Scientist: A tryptophan on a helix is the most distinctive residue of this site. The target is an HTH lysR-type domain-containing protein from Pseudomonadota, and the binder is a 92-residue minibinder.

Target sequence: MASIRIAARVISKGERAFGPGKADLLEHIVAEGSISKAAKAMDMSYSRAWQLVEAMNAAFRKPLVEASTGGRKGGGAVLTRAGEEVLEMFRKMEKRLNEDADAYLAEFEKRLR

Starting binder: PKEKFMKQIEEYEARAAEARATNASDEELAALNEEIKQFFFDVSDVLEKTNDSEEVDQLFEWVYVALTQPKTTAENLEDAAEAIHLVIELLN

The predicted pose of the binder on its target:
Amino acid sequence: MASIRIAARVISKGERAFGPGKADLLEHIVAEGSISKAAKAMDMSYSRAWQLVEAMNAAFRKPLVEASTGGRKGGGAVLTRAGEEVLEMFRKMEKRLNEDADAYLAEFEKRLR
Amino acid sequence: PKEKFMKQIEEYEARAAEARATNASDEELAALNEEIKQFFFDVSDVLEKTNDSEEVDQLFEWVYVALTQPKTTAENLEDAAEAIHLVIELLN
């Protein structure tokens, strides 16, 4: 059974501002409420997850992730409104691109072993 | 690496306390914040290989909150150092 998968990346000023891995991280942050738990869910080191959040927050005009309020012991992480909008837009784009690519699946299946 | 990390965090604890006592500038506080963050990345990378408890998650989030404030204060740096000290104690 064949399939087509498109991986898209948003490039700004020669840097990868956003992409599938960063989108996945944002979704896990929403699900877990913390960067640490999100990193574990992705089998990713905490330092790497923190650095990806930093990179996203630097690449966009508004931060995508912020520390949750709650002071000591109540810390965590949430998406900002900008983070929610970026994630939604990216997933909509991915869906559309993959749907368009499916039109070519039959042609590949004819030629695949 | 626990002993090395313990010496390093004790130095950062002292520097954070001195920064508060001397009313360090915003630039000095931001620079120290970055140093402590990079140190914490080294500690967290080591700890994750040997400990994956809810206590670890809570301490990591404490460090994150302390080091990601819009404007760094000396109290934030002292809070971060305290949390990182506890993380280091979880190392074997």

How do they meet?

Colleague: All structures and outcomes here are computed, not measured. The binder's second and third helices surround that tryptophan, target Trp50, and reach neighboring Tyr46. Acidic binder residues face the target's Ser34 to Lys40 stretch, near a glycine-rich loop.

Scientist: The first trial is Phe41Leu/Glu61Pro. In the binder's second helix, Phe41 rests against target Ser47, Trp50 and Gln51. In its third, Glu61 touches target Ser34 and Gly76 and hydrogen-bonds to the backbone of Ile35 and Ser36. What happens?

Colleague: Computed binding goes down sharply, and no reliable pose emerges. Proline may disturb the helix and cannot replace those bonds, while leucine offers less surface. Either could be responsible.

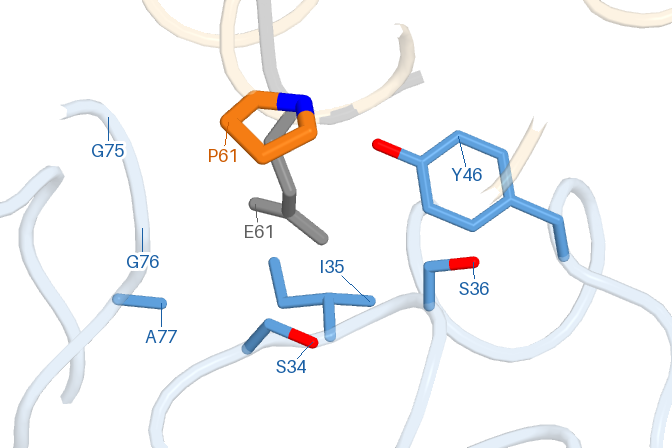
Glu61Pro overlaid on the earlier pose near target Ser34, Ile35 and Ser36, with the old side chain gray, the new one orange and target residues blue. These views use one predicted model apiece and draw its polar contacts as dashes; the description keeps to bonds found in a majority of the models.

Scientist: What about Phe60Tyr/Asp79Trp? Phe60, in the third helix, contacts target Ser36 and Tyr46, with a backbone hydrogen bond to the latter. Asp79, in the fourth, forms a salt bridge with target Arg72.

Colleague: The predicted effect is negative. Tyrosine keeps the same contacts, but tryptophan finds no stable partner, and binder Glu48 stops packing against target Tyr46. The lost salt bridge may contribute.

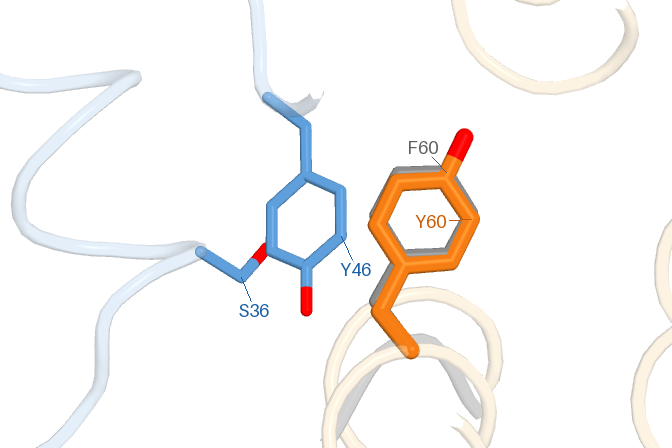
Phe60Tyr beside target Ser36 and Tyr46.

Scientist: Take Glu54Leu/Tyr64Trp/Glu75Arg. In the third helix, binder Glu54 pairs with target Lys37, and Tyr64 lies against target Ile35, Trp50 and Ala67. Glu75 has no lasting target contact.

Colleague: Computed binding is essentially unchanged, so the parent sequence stays. Tryptophan additionally reaches target Val65, Glu66 and Ala77, leucine only grazes target Lys37, and arginine finds no partner. Extra packing may offset the lost salt bridge.

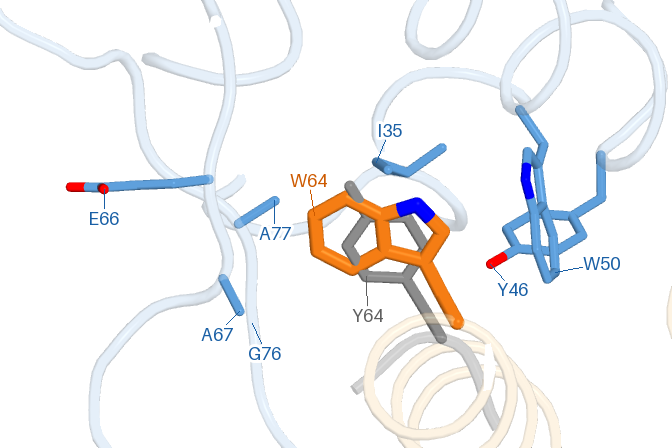
Tyr64Trp among target Ile35, Trp50, Ala67 and Ala77.

Scientist: And Glu48Ile/Asp57Asn? Glu48, in the second helix, touches target Ser45 and Tyr46 and bonds to Tyr46's backbone. Asp57, in the third, hydrogen-bonds to target Ser36, touches Lys37 and pairs with Lys40.

Colleague: This is a poorer predicted binder. Isoleucine just brushes target Lys40, and asparagine retains only target Lys37. Removing both carboxylates probably costs useful hydrogen bonds and charge pairing.

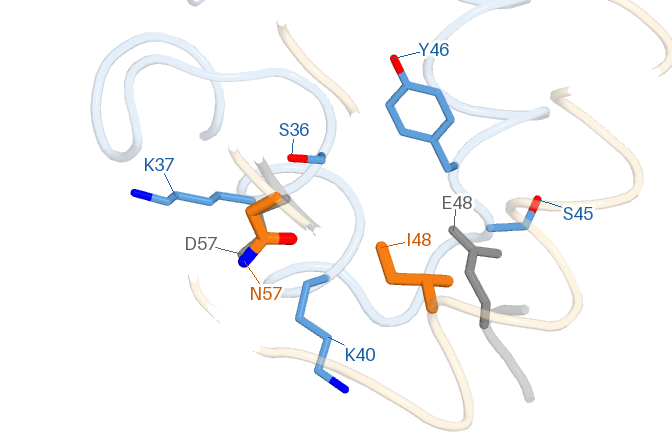
Asp57Asn and Glu48Ile with target Ser36, Lys37, Lys40, Ser45 and Tyr46.

Scientist: How does Phe41Val/Phe60Trp fare? These rings lie against target Trp50 and Tyr46, respectively.

Colleague: The predicted effect is strongly negative, with no dependable pose. Valine may cover too little of Trp50, or tryptophan may crowd Tyr46.

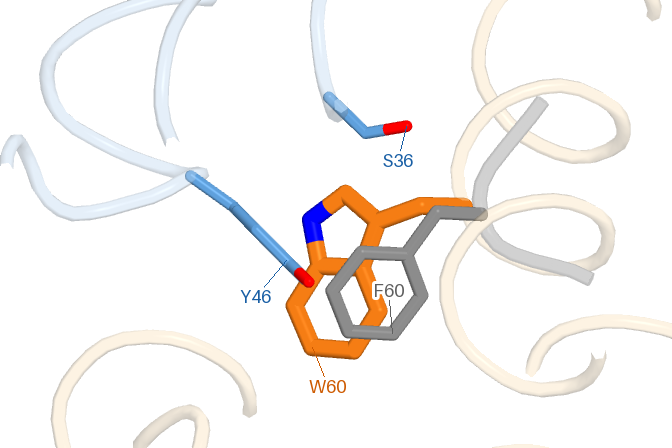
Phe60Trp near target Ser36 and Tyr46.

Scientist: Consider Lys37Tyr/Glu61Lys. Binder Lys37, in the second helix, lies against target Trp50 and pairs with target Glu54. Glu61 bonds to the backbone of target Ile35 and Ser36.

Colleague: Computed binding goes far down, and the binder cannot be placed reliably. Tyrosine cannot form the salt bridge, and lysine cannot accept hydrogen bonds from backbone amides. Both are plausible causes.

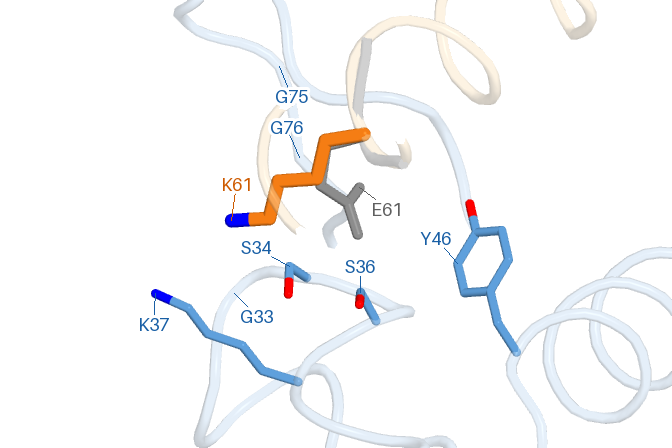
Glu61Lys superimposed on the earlier pose by target Ser34, Ser36 and Gly76.

Scientist: What of Glu61Asp/Tyr64Phe? Glu61 has those backbone bonds, and Tyr64 meets target Ile35, Trp50 and Ala67.

Colleague: Computed binding goes up, and this becomes the parent sequence. Aspartate hydrogen-bonds to target Ser34 in place of the backbone, while phenylalanine adds target Gly76 and Ala77. Binder Val65 also reaches Gly76. The smaller side chains may let the helix settle against the loop.

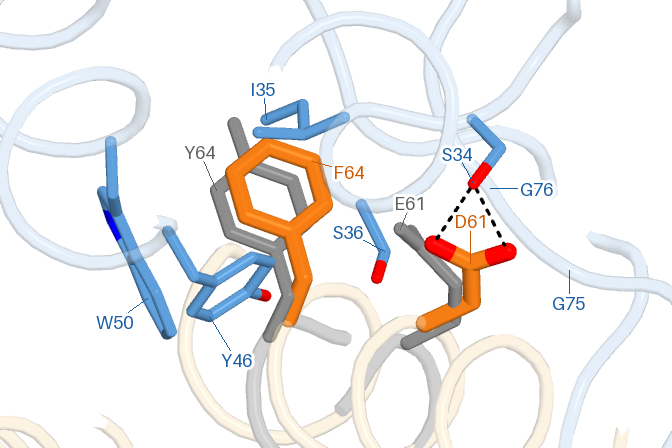
Tyr64Phe and Glu61Asp with target Ser34, Ile35, Trp50 and Gly76.

Scientist: Now Phe41Lys/Phe64Leu. Both rings touch target Trp50, and Phe64 also meets target Ile35, Ala67, Gly76 and Ala77.

Colleague: It is a much poorer predicted binder, without a trustworthy pose. Losing both rings probably removes much of the packing around Trp50.

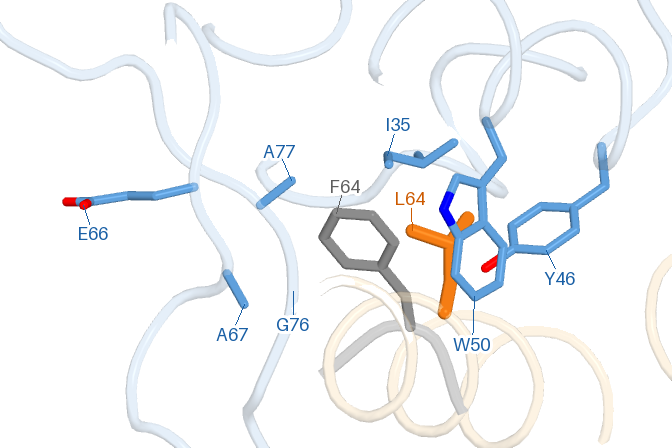
Phe64Leu placed on the earlier pose among target Ile35, Trp50 and Ala67.

Scientist: And Glu48Leu/Leu67Phe? Glu48 bonds to target Tyr46's backbone, while Leu67, in the third helix, touches target Trp50.

Colleague: The predicted effect is large and negative. Leucine contacts target Lys40 and Tyr46 without that bond, and phenylalanine still meets Trp50. Binder Asp45 loses its hydrogen bond to target Ser47, though Asp61 gains backbone bonds. The lost polar anchors or the bulkier ring may unsettle the fit.

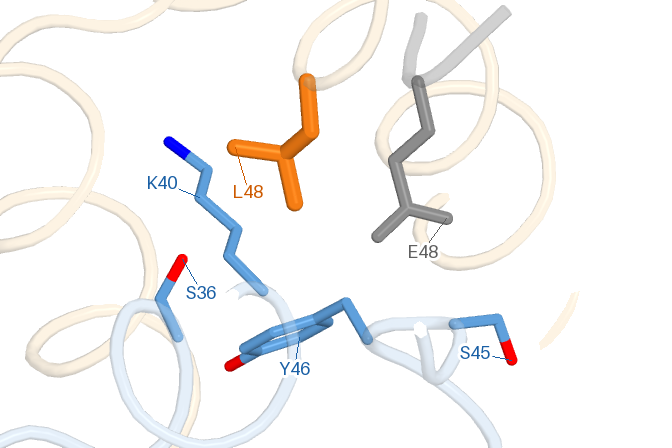
Glu48Leu near target Lys40, Ser45 and Tyr46.

Scientist: What does Phe64Tyr/Asn92Asp do? Phe64 sits between target Trp50 and the region around Gly76, while terminal Asn92 has no regular partner.

Colleague: The predicted effect is neutral, and the parent sequence stands. Tyrosine gives up target Gly76 and Ala77, and Asp92 stays unengaged. Either ring seems acceptable, which suggests that Asp61 matters more in the earlier gain.

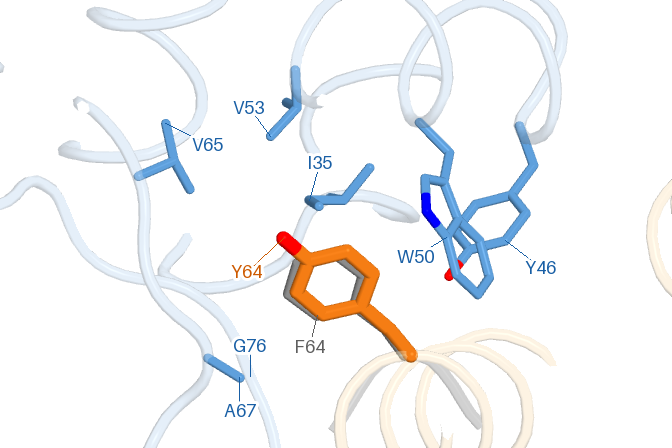
Phe64Tyr beside target Ile35, Trp50 and Ala67.

Scientist: Take Phe41Lys/Asp57Asn/Asp61Arg. Phe41 covers target Trp50, Asp57 engages target Ser36 and Lys40, and Asp61 bonds to target Ser34.

Colleague: Computed binding goes down steeply, leaving no credible pose. A ring and two acids disappear together, and added positive charge probably suits the nearby target lysines poorly.

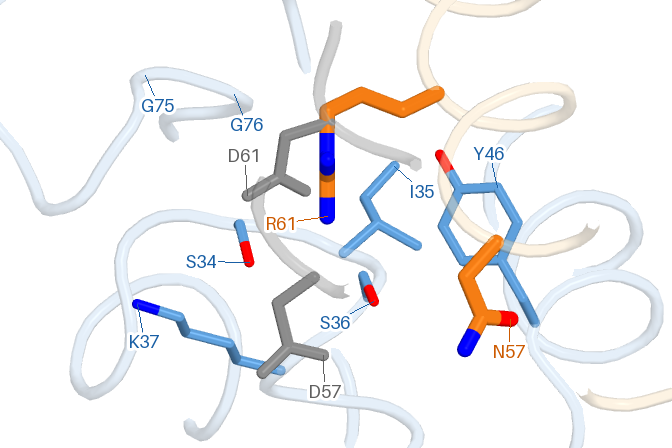
Asp61Arg and Asp57Asn near target Ser34, Ser36 and Lys37.

Scientist: How about Val65Thr/His85Arg? Binder Val65, in the third helix, touches target Ala67, Gly75 and Gly76. His85, in the fourth, makes no sustained target contact.

Colleague: This is a better predicted binder and the new parent sequence. Threonine keeps Ala67 and Gly75 and hydrogen-bonds to Gly76's backbone, while binder Trp62 gains target Lys73. Arg85 remains unengaged. A hydroxyl on a valine-sized side chain plausibly suits the loop's accessible backbone, though the swaps are not separated.

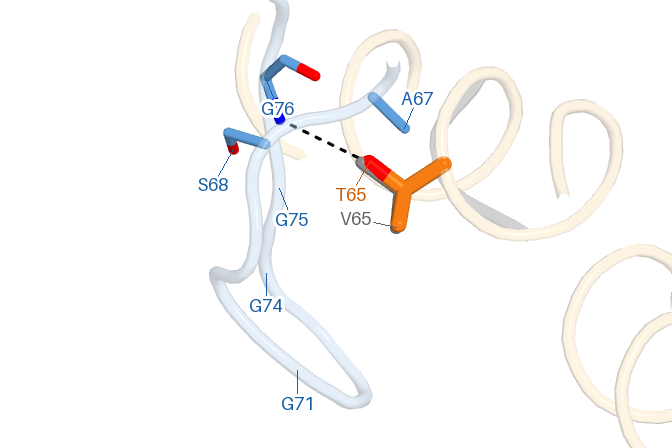
Val65Thr against target Ala67, Gly75 and Gly76.

Scientist: What about Glu48Asp/Phe60Glu/Glu82Leu? Glu48 and Phe60 both hydrogen-bond to target Tyr46, and Glu82, in the fourth helix, pairs with target Arg72.

Colleague: Computed binding goes down. Glu60 keeps its backbone bond and adds a hydrogen bond to target Ser36. However, Asp48 seems too short to bond to Tyr46, Leu82 loses the salt bridge, and binder Phe40 leaves target Trp50. These losses may outweigh the gain.

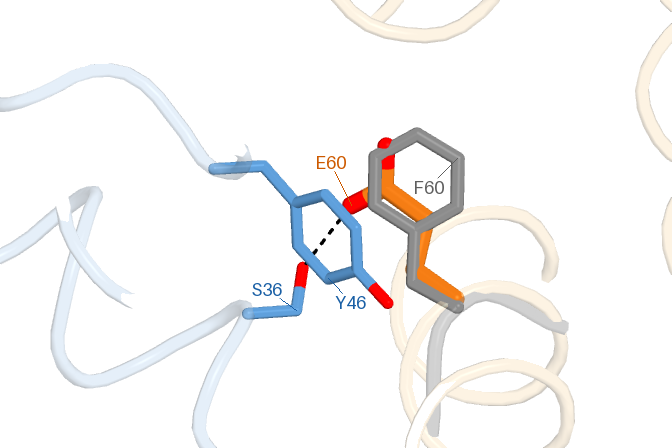
Phe60Glu with target Ser36 and Tyr46.

Scientist: And Lys37Thr/Phe64His? Binder Lys37 touches target Trp50 and pairs with target Glu54. Phe64 meets target Ile35, Trp50, Ala67 and Ala77.

Colleague: The variant is a poorer predicted binder. Threonine keeps Trp50 but loses the salt bridge. Histidine hydrogen-bonds to target Glu54 and leaves both alanines, so a smaller, polar ring may fill this space less well.

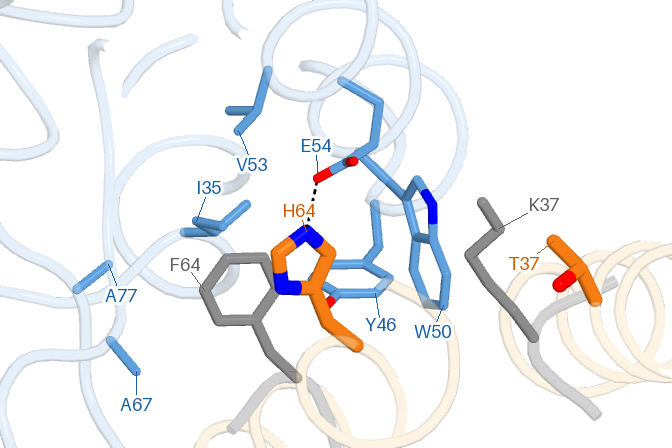
Phe64His and Lys37Thr among target Ile35, Trp50, Glu54 and Ala67.

Scientist: Does Lys37Leu/Phe64Leu differ? It replaces the same two binder residues flanking target Trp50.

Colleague: The predicted effect is severely negative, and the pose is uncertain. Leucine supplies neither the charge nor the flat ring, so hydrophobicity alone seems insufficient.

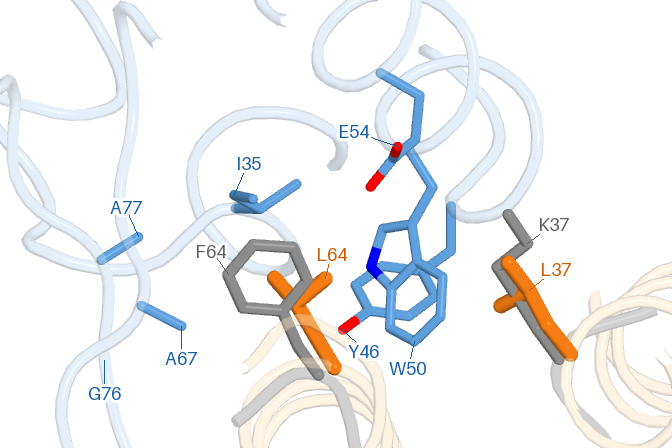
Phe64Leu and Lys37Leu around target Trp50 and Glu54.

Scientist: Consider Phe40Leu/Leu67Phe. Binder Phe40, in the second helix, spans target Tyr46 and Trp50, and Leu67 touches Trp50.

Colleague: Computed binding goes down a long way. Both replacements touch Trp50, but Leu40 misses Tyr46. That gap may matter, although Phe67 now appears in two much poorer predicted binders, and its contacts do not show why.

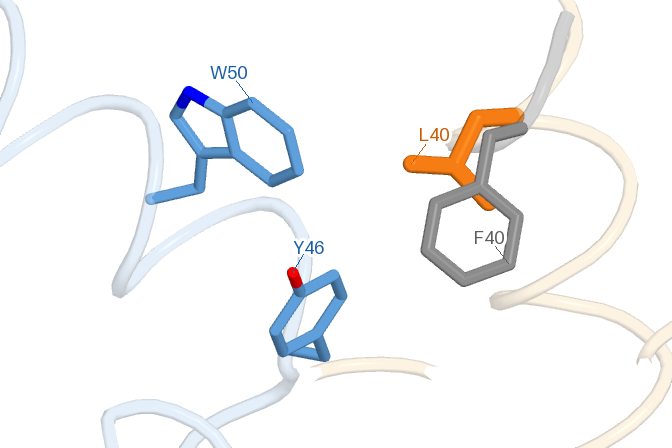
Phe40Leu beside target Tyr46 and Trp50.

Scientist: What happens with Asp52Thr/Phe60Asn/Thr68Ser? Asp52, in a binder loop, makes a backbone hydrogen bond to target Lys40. Phe60 contacts target Ser36 and Tyr46. Thr68, in another loop, grazes target Trp50 and Ala67.

Colleague: The predicted effect is positive, and these swaps enter the parent sequence. Thr52 keeps the backbone bond, and Ser68 only skims Trp50. Asn60 preserves the old contacts and adds a hydrogen bond to Ser36. That may help, but Glu60 makes one too in a poorer predicted binder, so the credit is uncertain.

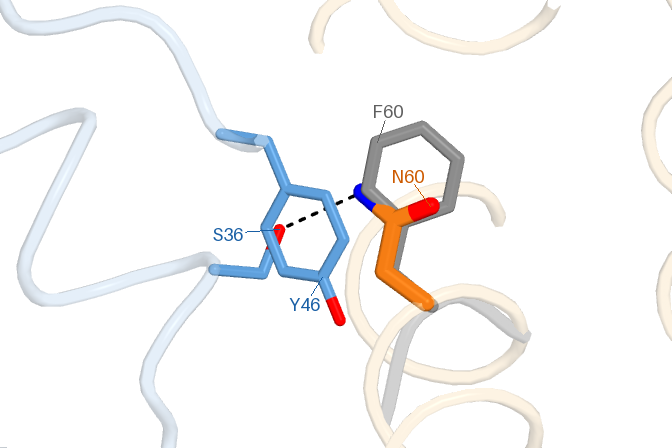
Phe60Asn next to target Ser36 and Tyr46.

Scientist: And Ser53Trp/Asp61Gln? Ser53, in a binder loop, lightly touches target Lys40, while Asp61 bonds to target Ser34 and touches Gly76.

Colleague: It is a far poorer predicted binder. Tryptophan spreads over target Ser36, Lys40 and Tyr46, but binder Thr52 and Asp57 lose their bonds to Lys40. Glutamine touches Ser34 without hydrogen-bonding. The added bulk probably displaces polar contacts, and the missing acid may compound that.

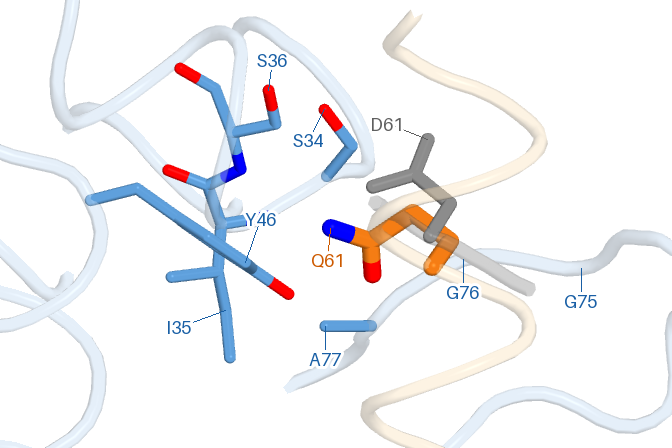
Asp61Gln near target Ser34, Gly75 and Gly76.

Scientist: Which design comes out best overall?

Colleague: The one carrying Asp52Thr/Phe60Asn/Glu61Asp/Tyr64Phe/Val65Thr/Thr68Ser/His85Arg. It is a far better predicted binder than the start, with a confidently modelled interface.

Final binder: PKEKFMKQIEEYEARAAEARATNASDEELAALNEEIKQFFFDVSDVLEKTNTSEEVDQLNDWVFTALSQPKTTAENLEDAAEAIRLVIELLN

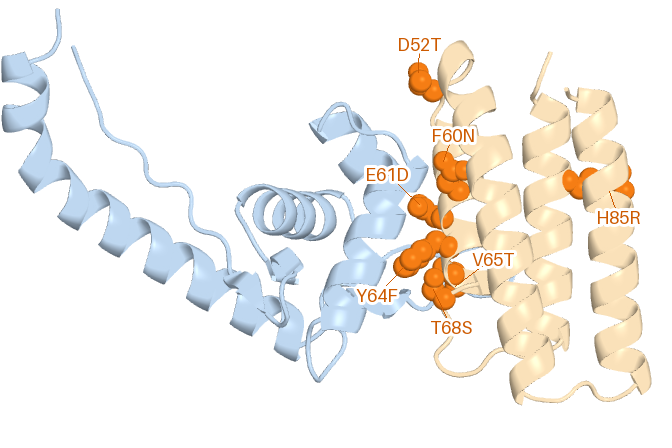
The whole final complex, with the target pale blue, the binder pale orange and side chains that differ from the start as orange spheres.

Scientist: So what does this target want from a binder?

Colleague: The predictions favor enclosing target Trp50 with binder Phe40, Phe41, Val63, Leu67 and a large aromatic residue at 64, while binder Lys37 pairs with target Glu54.

Around that core, they favor precisely placed polar groups: Glu48 for target Tyr46's backbone, Asp57 for target Ser36 and Lys40, Asp61 for target Ser34, and an acid near target Arg72. Small polar side chains fit at binder positions 60 and 65, with asparagine reaching target Ser36 and threonine the Gly76 backbone.

Since every trial combines swaps, individual preferences remain inferences. Still, the predictions argue against smaller nonaromatic residues at binder positions 40, 41 and 64, extra bulk at 53 or 67, removing the acids at 48, 57 and 61, and especially proline or positive charge at 61.